Redesigning a minibinder against a Mucorales ricin B lectin domain-containing protein

Target sequence: MGDSTFSSQFPNGFFFIRCKSAEMALDVYEGGMLNDFHLIIWPQKMVDAINQLWMHEDGFLINRKSGLVLDIRGGDIKKDKAVIQYSRKPGLAHNQRWQYKDGYISPIAAPQLVLDIRGGEYKDAAAVFLNAKTASSPTQQWLIQPFEDAKSKQDLALLRPPPRKNEFNHPYS

Starting minibinder: MGVSPEELARYLRIVRDVLEEMRARGIDPDSKEGVDMFVEAMIREGRERYGQENLDYDDYLEYVEDYRIFLEMLR

This is the structural model for those sequences.
């Protein structure tokens, strides 16, 4: 039966991004720490899960292990684009800002495009990509499962950017 | 849009500061030099705020598009 531990929105703190129809989670390939590592689905981990844990802030989905954010490769928000991890960017950063609504994860700037699983099957290491929203597609449906452990508060503090010093002291003003 | 009002205000301040420098130096905001002044300001912002170490060509193009959008917001 449905588990009451799933959230209807991105919660505060860390969470798994789980497939609705399989016990698999959004994962960074091989636990990668670098830009351009692609996102996959992988069996949900009960131990050493930090590469499958995310936090949401200012639209960014930040990976607990790498500190990098979910990103649409190439910057353009289009169907069939690979989804990767990448350095968090200033500016509008449209290709790095995400929302969760009605089971879909989509760019805030393009809600008609959603996270999907390449190949349409729940296979280990299947790539996650950006696809046109389809109302009846089970591979486009995700569950958000909050997760907390002894290090969560410490890790959350480390992943948030510090306040800028002298924000109003510009050389050109 | 997904950027907070506080973030947007920060970026629009960057644009205003760069435009004031362009005016002081007689630089056309629509010129390559003007565009590059804004892009350099965004590179500094990314480095200082997020530790961004490298800019690729797609990042450059995104900042160029940000500039165009922010200029429209200021008109």
């Amino acid at each position: 039966m449905g588990d009451s531990t799933f959230s209807s929105q991105f919660p505060n703190g860390f969470f798994f991004i789980r497939c609705k129809s399989a016990e698999m989670a959004l994962d960074v390939y091989e636990g990668g720490m670098l830009n351009d590592f692609h996102l996959i689905i992988w069996p949900q981990k009960m131990v050493d899960a930090i590469n499958q844990l995310w936090m949401h802030e200012d639209g960014f989905l930040i990976n607990r292990k790498s500190g990098l954010v979910l990103d649409i490769r190439g910057g353009d928000i289009k169907k069939d684009k690979a989804v990767i991890q990448y350095s968090r960017k200033p500016g509008l950063a449209h290709n790095q800002r995400w929302q969760y609504k009605d089971g879909y994860i989509s760019p805030i700037a393009a809600p008609q495009l959603v996270l999907d699983i390449r190949g349409g099957e729940y296979k280990d290491a299947a790539a996650v990509f950006l696809n046109a929203k389809t109302a009846s597609s089970p591979t486009q449906q995700w569950l958000i499962q909050p997760f907390e452990d002894a290090k969560s508060k410490q890790d959350l503090a480390l992943l948030r950017p510090p306040p800028r010093k002298n924000e109003f002291n510009h050389p050109y003003s | 849009m997904g950027v907070s009002p506080e973030e947007l205000a920060r970026y629009l301040r960057i644009v205003r500061d760069v435009l004031e420098e362009m005016r002081a130096r007689g630089i056309d905001p629509d010129s390559k030099e003007g565009v590059d002044m804004f892009v350099e300001a965004m590179i500094r912002e990314g480095r200082e705020r997020y530790g961004q170490e490298n800019l690729d060509y797609d990042d450059y193009l995104e900042y160029v598009e940000d500039y165009r959008i922010f200029l429209e917001m200021l008109r």

All structures and effects described here come from computational prediction and may not reflect real binding.

Round 1. D17F+D59W changed binder Asp17, which grazed target Tyr172, and Asp59, which hydrogen-bonded to target Tyr86 and formed a salt bridge with target Lys89. With both introduced, predicted binding weakened sharply. No reliable pose emerged, perhaps because tryptophan could not replace the charge pairing of Asp59, though Phe17 may have contributed.

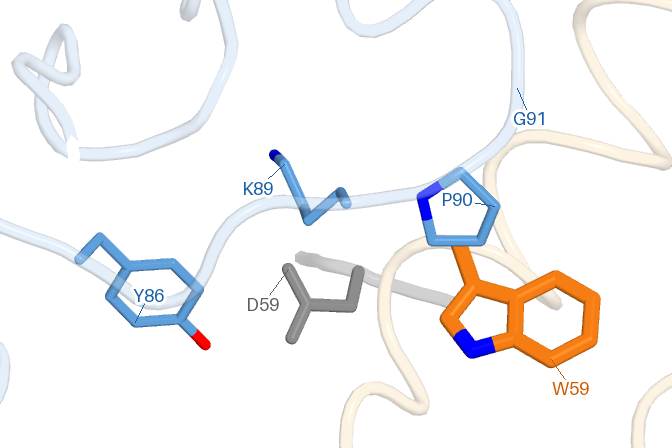
D59W overlaid on the earlier pose near target Tyr86 and Lys89, with the old side chain gray, the new one orange and target residues blue. In every panel, a dashed line is a polar contact in that particular model; some don't hold up in repeat predictions, and the text doesn't count them.

Round 2. R49F+D56S replaced binder Arg49, which lay against target Arg164, and loop residue Asp56, which hydrogen-bonded to target Tyr86. Relative to the starting design, predicted affinity was greatly lowered. The binder could not be placed with confidence. Serine may have been too short to reach Tyr86, or phenylalanine ill-suited to a charged neighbor.

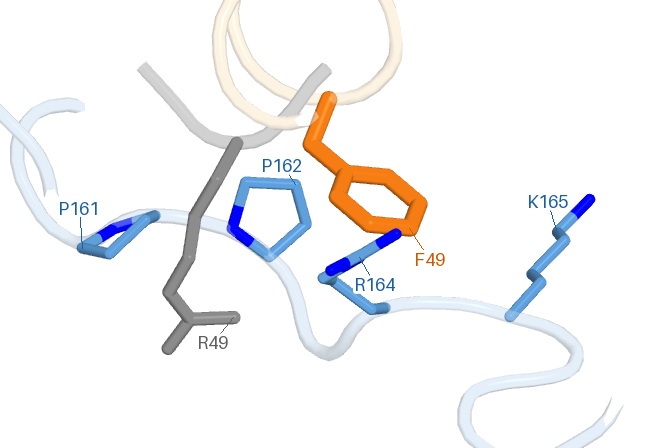
R49F overlaid on the earlier pose near target Pro162 and Arg164.

Round 3. Y50F+Y63T altered binder Tyr50, which packed against target Arg88, Lys89, Pro90 and Pro161, and Tyr63, which also met Pro90. When the binder took on this pair, its modelled engagement was severely impaired. The pose became uncertain. Aromatic rings stack well on proline, so shrinking Tyr63 to threonine was a plausible cause.

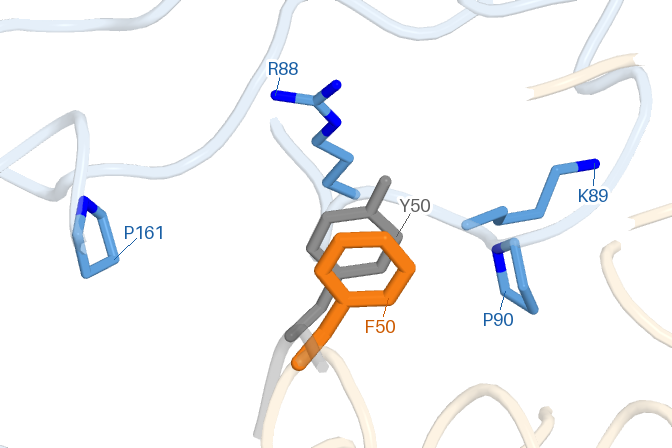
Y50F beside target Arg88, Lys89, Pro90 and Pro161.

Round 4. E7N+E62Q neutralized two binder glutamates. Glu7 formed a salt bridge with target Arg97 while sitting near the like-charged target Asp58, and Glu62 paired with target Lys89. The substitutions likely made a much looser binder, with no dependable predicted pose. Both salt bridges were given up at once, so this round could not show which position mattered.

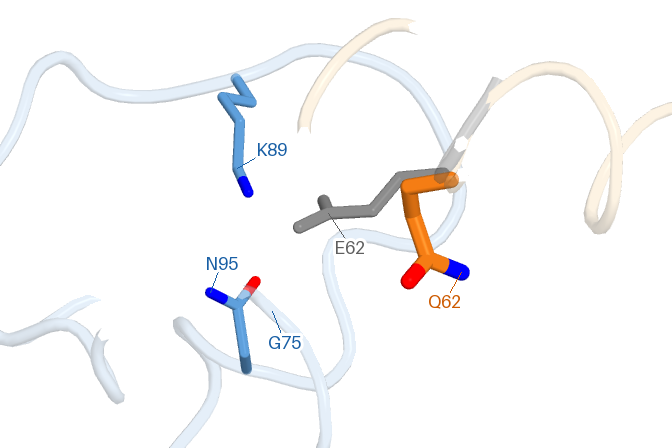
E62Q overlaid on the earlier pose near target Lys89 and Asn95.

Round 5. Y11H+E62N changed binder Tyr11, which packed on target Pro90 and Gly91 and hydrogen-bonded to the Gly91 backbone, along with Glu62, the partner of target Lys89. Predicted binding stayed about the same, and the starting design was kept. His11 preserved the tyrosine's contacts, probably because it too is a ring that can donate a hydrogen bond. Asn62 only brushed target Gly75, Lys89 and Asn95, and binder Arg10 lost its salt bridge to target Glu167, suggesting that neither ion pair was essential.

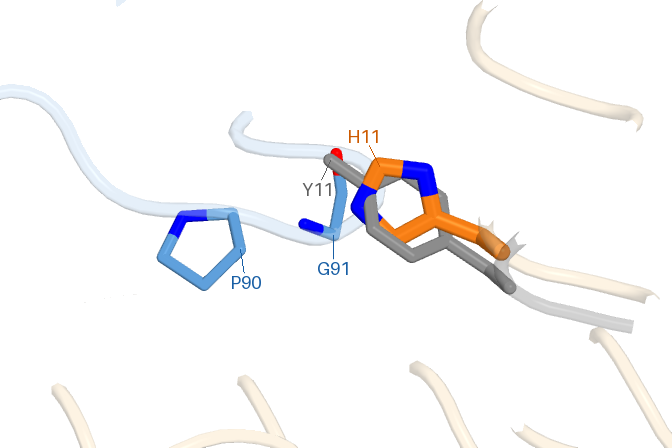
Y11H beside target Pro90 and Gly91.

Round 6. E48D+Y50F shortened binder Glu48, which grazed target Arg164, and removed the hydroxyl from Tyr50, which rested on target Arg88, Lys89, Pro90 and Pro161. Predicted affinity was raised, making this the best design so far. Phe50 kept all those contacts except Pro161, Asp48 made no stable contact, and binder Glu7 lost its bridge to target Arg97. These losses did not explain the gain, but the ring appeared sufficient at position 50, pointing to Y63T as the likelier problem in round 3.

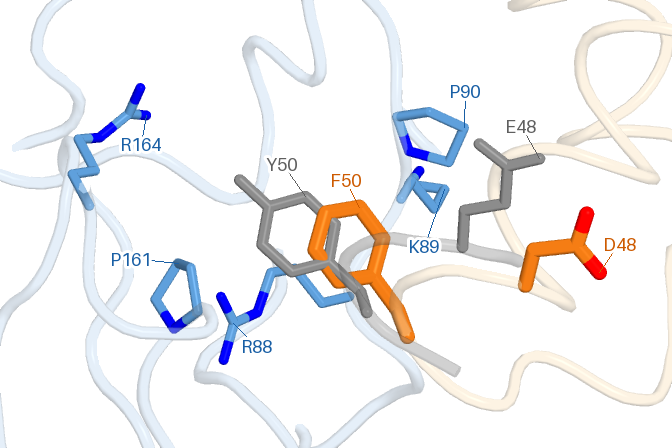
Y50F+E48D with target Arg88, Lys89, Pro90, Pro161 and Arg164.

Round 7. G2S+D59F replaced binder Gly2, which lightly touched target Asp58, Arg97 and Ile108, and Asp59, which bonded with target Tyr86 and Lys89. Modelled engagement was badly impaired relative to the best design so far. Ser2 packed on Arg97 and Ile108, and binder Glu7 regained its salt bridge, but Phe59 merely lay against Tyr86 and Lys89. As in round 1, an aromatic side chain seemed a poor exchange for the aspartate's polar bonds, although neither round isolated it.

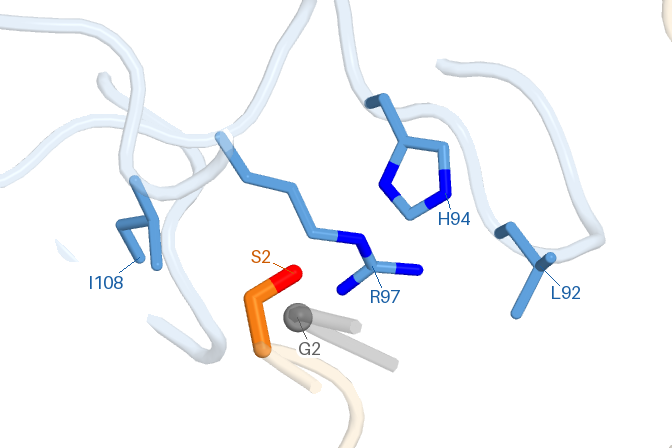
G2S near target Arg97 and Ile108.

Round 8. N54F+E62R changed binder Asn54, a loop residue just touching target Tyr86, and reversed the charge of Glu62 opposite target Lys89. The result was predicted to be a far looser binder. No trustworthy pose was found. Arginine may have repelled Lys89 or crowded the site, and the contribution of Phe54 was unknown.

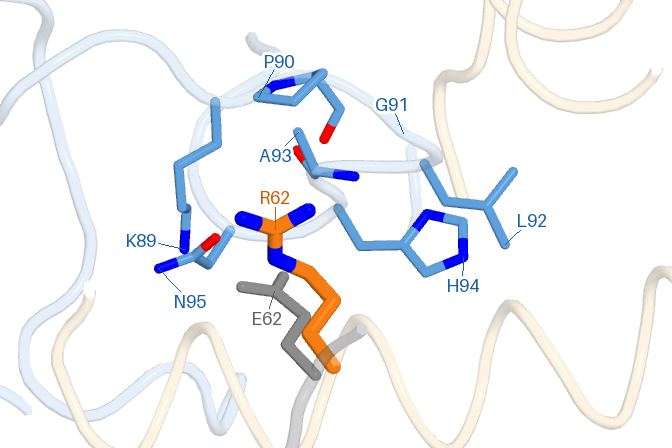
E62R overlaid on the earlier pose near target Lys89 and Asn95.

Round 9. M1L+E62Y replaced binder Met1, which now packed on target Leu92, and again Glu62, still paired with target Lys89. With these introduced, computed binding weakened greatly. The complex had no well-defined arrangement. Leucine kept position 1 hydrophobic, so the bulk of Tyr62 was the more natural suspect, consistent with the arginine result.

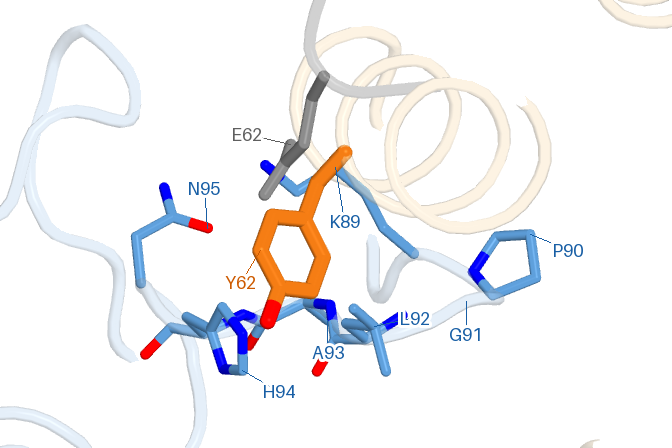
E62Y overlaid on the earlier pose near target Lys89 and Asn95.

Round 10. E62Q+V64A exchanged binder Glu62, salt-bridged to target Lys89, for its amide and trimmed Val64, which had no steady target contact. Predicted affinity rose, and this became the best design so far, carrying E48D+Y50F with it. Gln62 hydrogen-bonded to target Lys89 and Asn95, while Ala64 stayed out of the interface. An amide both donates and accepts hydrogen bonds, which may suit this site, though an indirect effect of V64A remained possible. The result shifted suspicion in round 4 toward E7N.

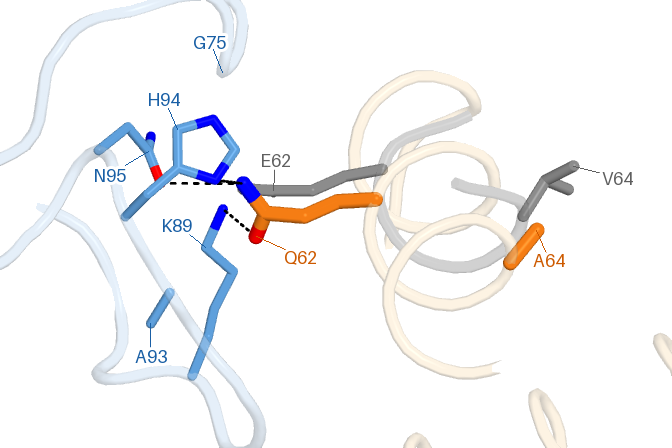
E62Q+V64A with target Gly75, Lys89 and Asn95.

Round 11. D48V+D66S changed binder Asp48, which had no lasting target contact, and Asp66, which packed on target Leu92 and hydrogen-bonded to its backbone. Predicted engagement was heavily impaired, and no convincing pose remained. Serine may have fallen short of that backbone, or valine, a poorer helix former than many residues, may have disturbed the second helix.

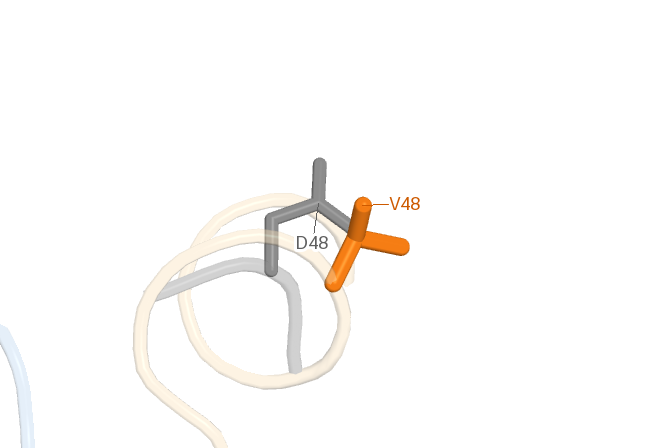
D48V overlaid on the earlier pose, with no target residue close enough to be drawn.

Round 12. V3T+E45K altered binder Val3, which sat against target Leu92 and Arg97, and Glu45, which packed on target Pro90. The pair likely made a much looser binder, which the prediction could not position reliably. Threonine brought a hydroxyl to a hydrophobic contact, and lysine added positive charge facing a basic stretch of the target. Either could have been responsible.

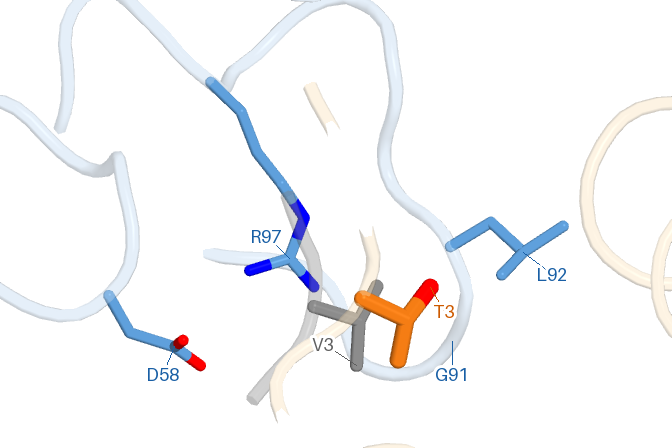
V3T overlaid on the earlier pose near target Leu92 and Arg97.

Round 13. S4G+E7K replaced binder Ser4, which skimmed target Asp58, and Glu7, whose negative charge lay close to the same residue. Predicted binding weakened steeply. No credible pose showed lysine pairing with that aspartate. Nearby target Arg97 may have repelled it, or glycine may have loosened the start of the first helix.

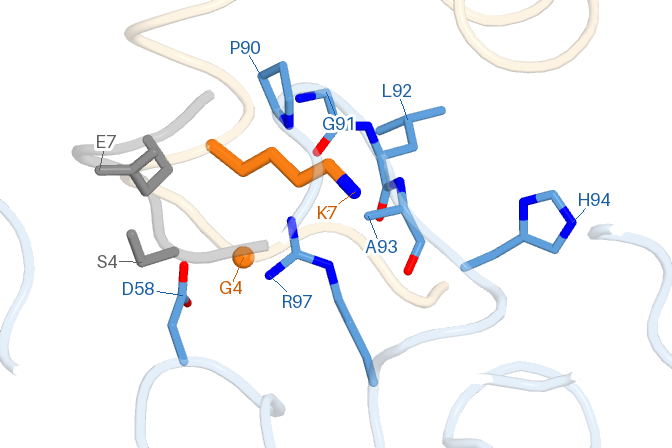
E7K+S4G overlaid on the earlier pose near target Asp58 and Arg97.

Round 14. E7V+R47A removed the charges of binder Glu7, near target Asp58, and Arg47, which made no consistent target contact. Computed affinity was much lowered, and the pose was unresolved. Asparagine, lysine and valine at position 7 had now all accompanied large losses, hinting that glutamate mattered. The contacts did not explain why, since its salt bridge had proved dispensable in round 6.

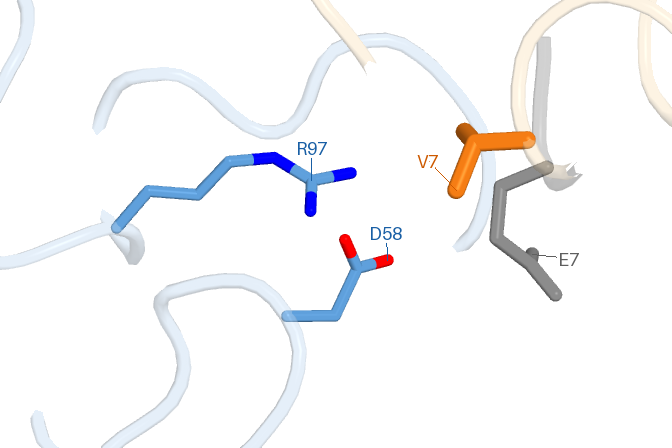
E7V overlaid on the earlier pose near target Asp58 and Arg97.

Round 15. D58S+Q62N shortened binder Asp58, which packed on target Gly74, and Gln62, which hydrogen-bonded to target Lys89 and Asn95. Predicted engagement was roughly preserved, and the round 10 design was retained. Ser58 still met Gly74, while Asn62 packed on target Gly75 and kept only the Lys89 bond. Position 58 apparently needed no charge, and the Asn95 bond seemed optional.

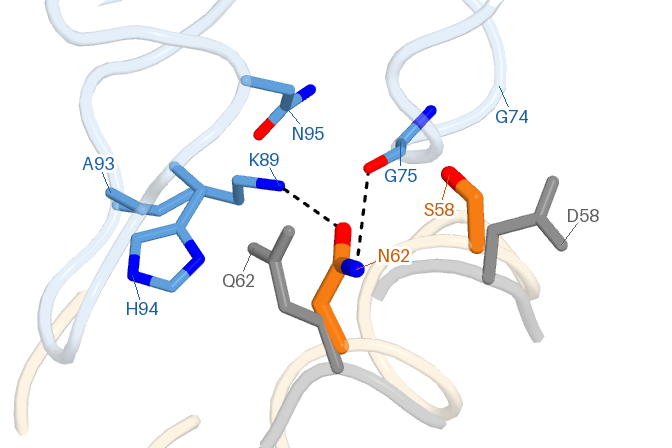
Q62N+D58S with target Gly74, Gly75, Lys89 and Asn95.

Round 16. G46A+G51D added side chains to binder Gly46, which grazed target Pro90, and loop residue Gly51, which grazed target Ser87. This was predicted to make a far looser binder, lacking any settled pose. Gly46 may have left room for the proline, or Gly51 may have allowed a turn that other residues adopt poorly.

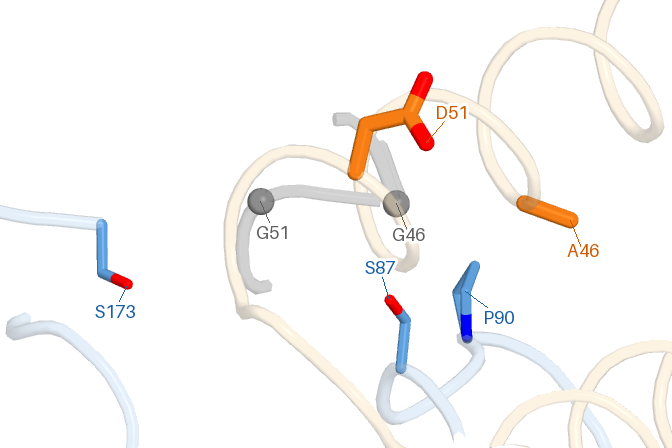
G51D+G46A overlaid on the earlier pose near target Ser87 and Pro90.

Round 17. Q52H+N54K changed two binder loop residues: Gln52, which packed on target Ser87, and Asn54, which lightly touched target Tyr86. Modelled binding weakened drastically, leaving the placement uncertain. Both replacements of Asn54 had accompanied large losses, so it may have shaped the loop, though its faint contact offered no explanation and His52 could have contributed.

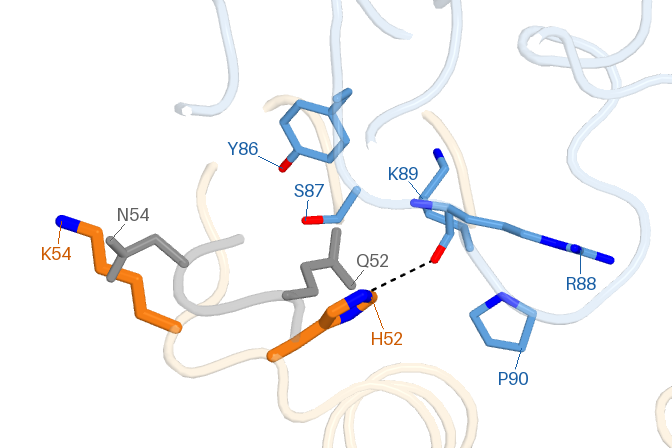
Q52H+N54K overlaid on the earlier pose near target Tyr86 and Ser87.

The best design overall came from round 10 and carried E48D+Y50F+E62Q+V64A. It was predicted to bind far better than the start, with a confidently modelled interface.

Final minibinder: MGVSPEELARYLRIVRDVLEEMRARGIDPDSKEGVDMFVEAMIREGRDRFGQENLDYDDYLQYAEDYRIFLEMLR

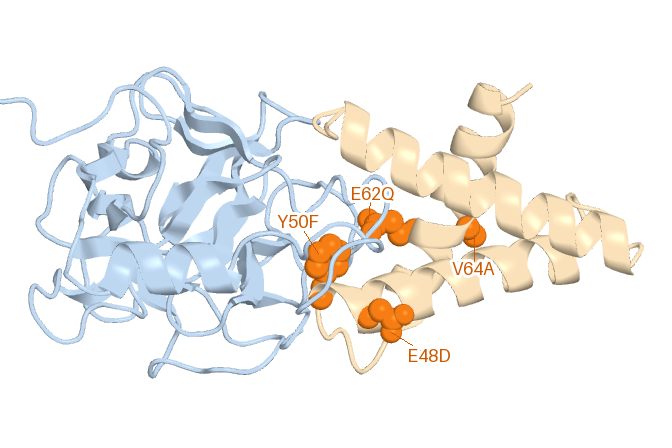
The final complex, with the target pale blue, the binder pale orange and side chains that differ from the start as orange spheres.

The predictions favored a binder that gripped the target from Tyr86 to Asn95. Around target Pro90, they favored rings: Phe50, Tyr63, and a tyrosine or histidine at position 11 that could hydrogen-bond to the target Gly91 backbone, supported by binder Met42 and Glu45. Target Leu92 was covered by the hydrophobic binder residues Met1, Val3, Ile69 and Phe70, with Asp66 bonding to its backbone. Target Tyr86 and Lys89 were best served by polar groups, namely binder Asp59 and a modest amide, glutamine or asparagine, at position 62.

The predictions disfavored aromatics at binder position 59, bulky or positive residues at 62, shrinking Tyr63 or Asp66, reversing the charge of Glu45, and replacing Glu7, Asn54 or the glycines at 46 and 51. Because every round changed two residues, these preferences remained inferences about the individual positions.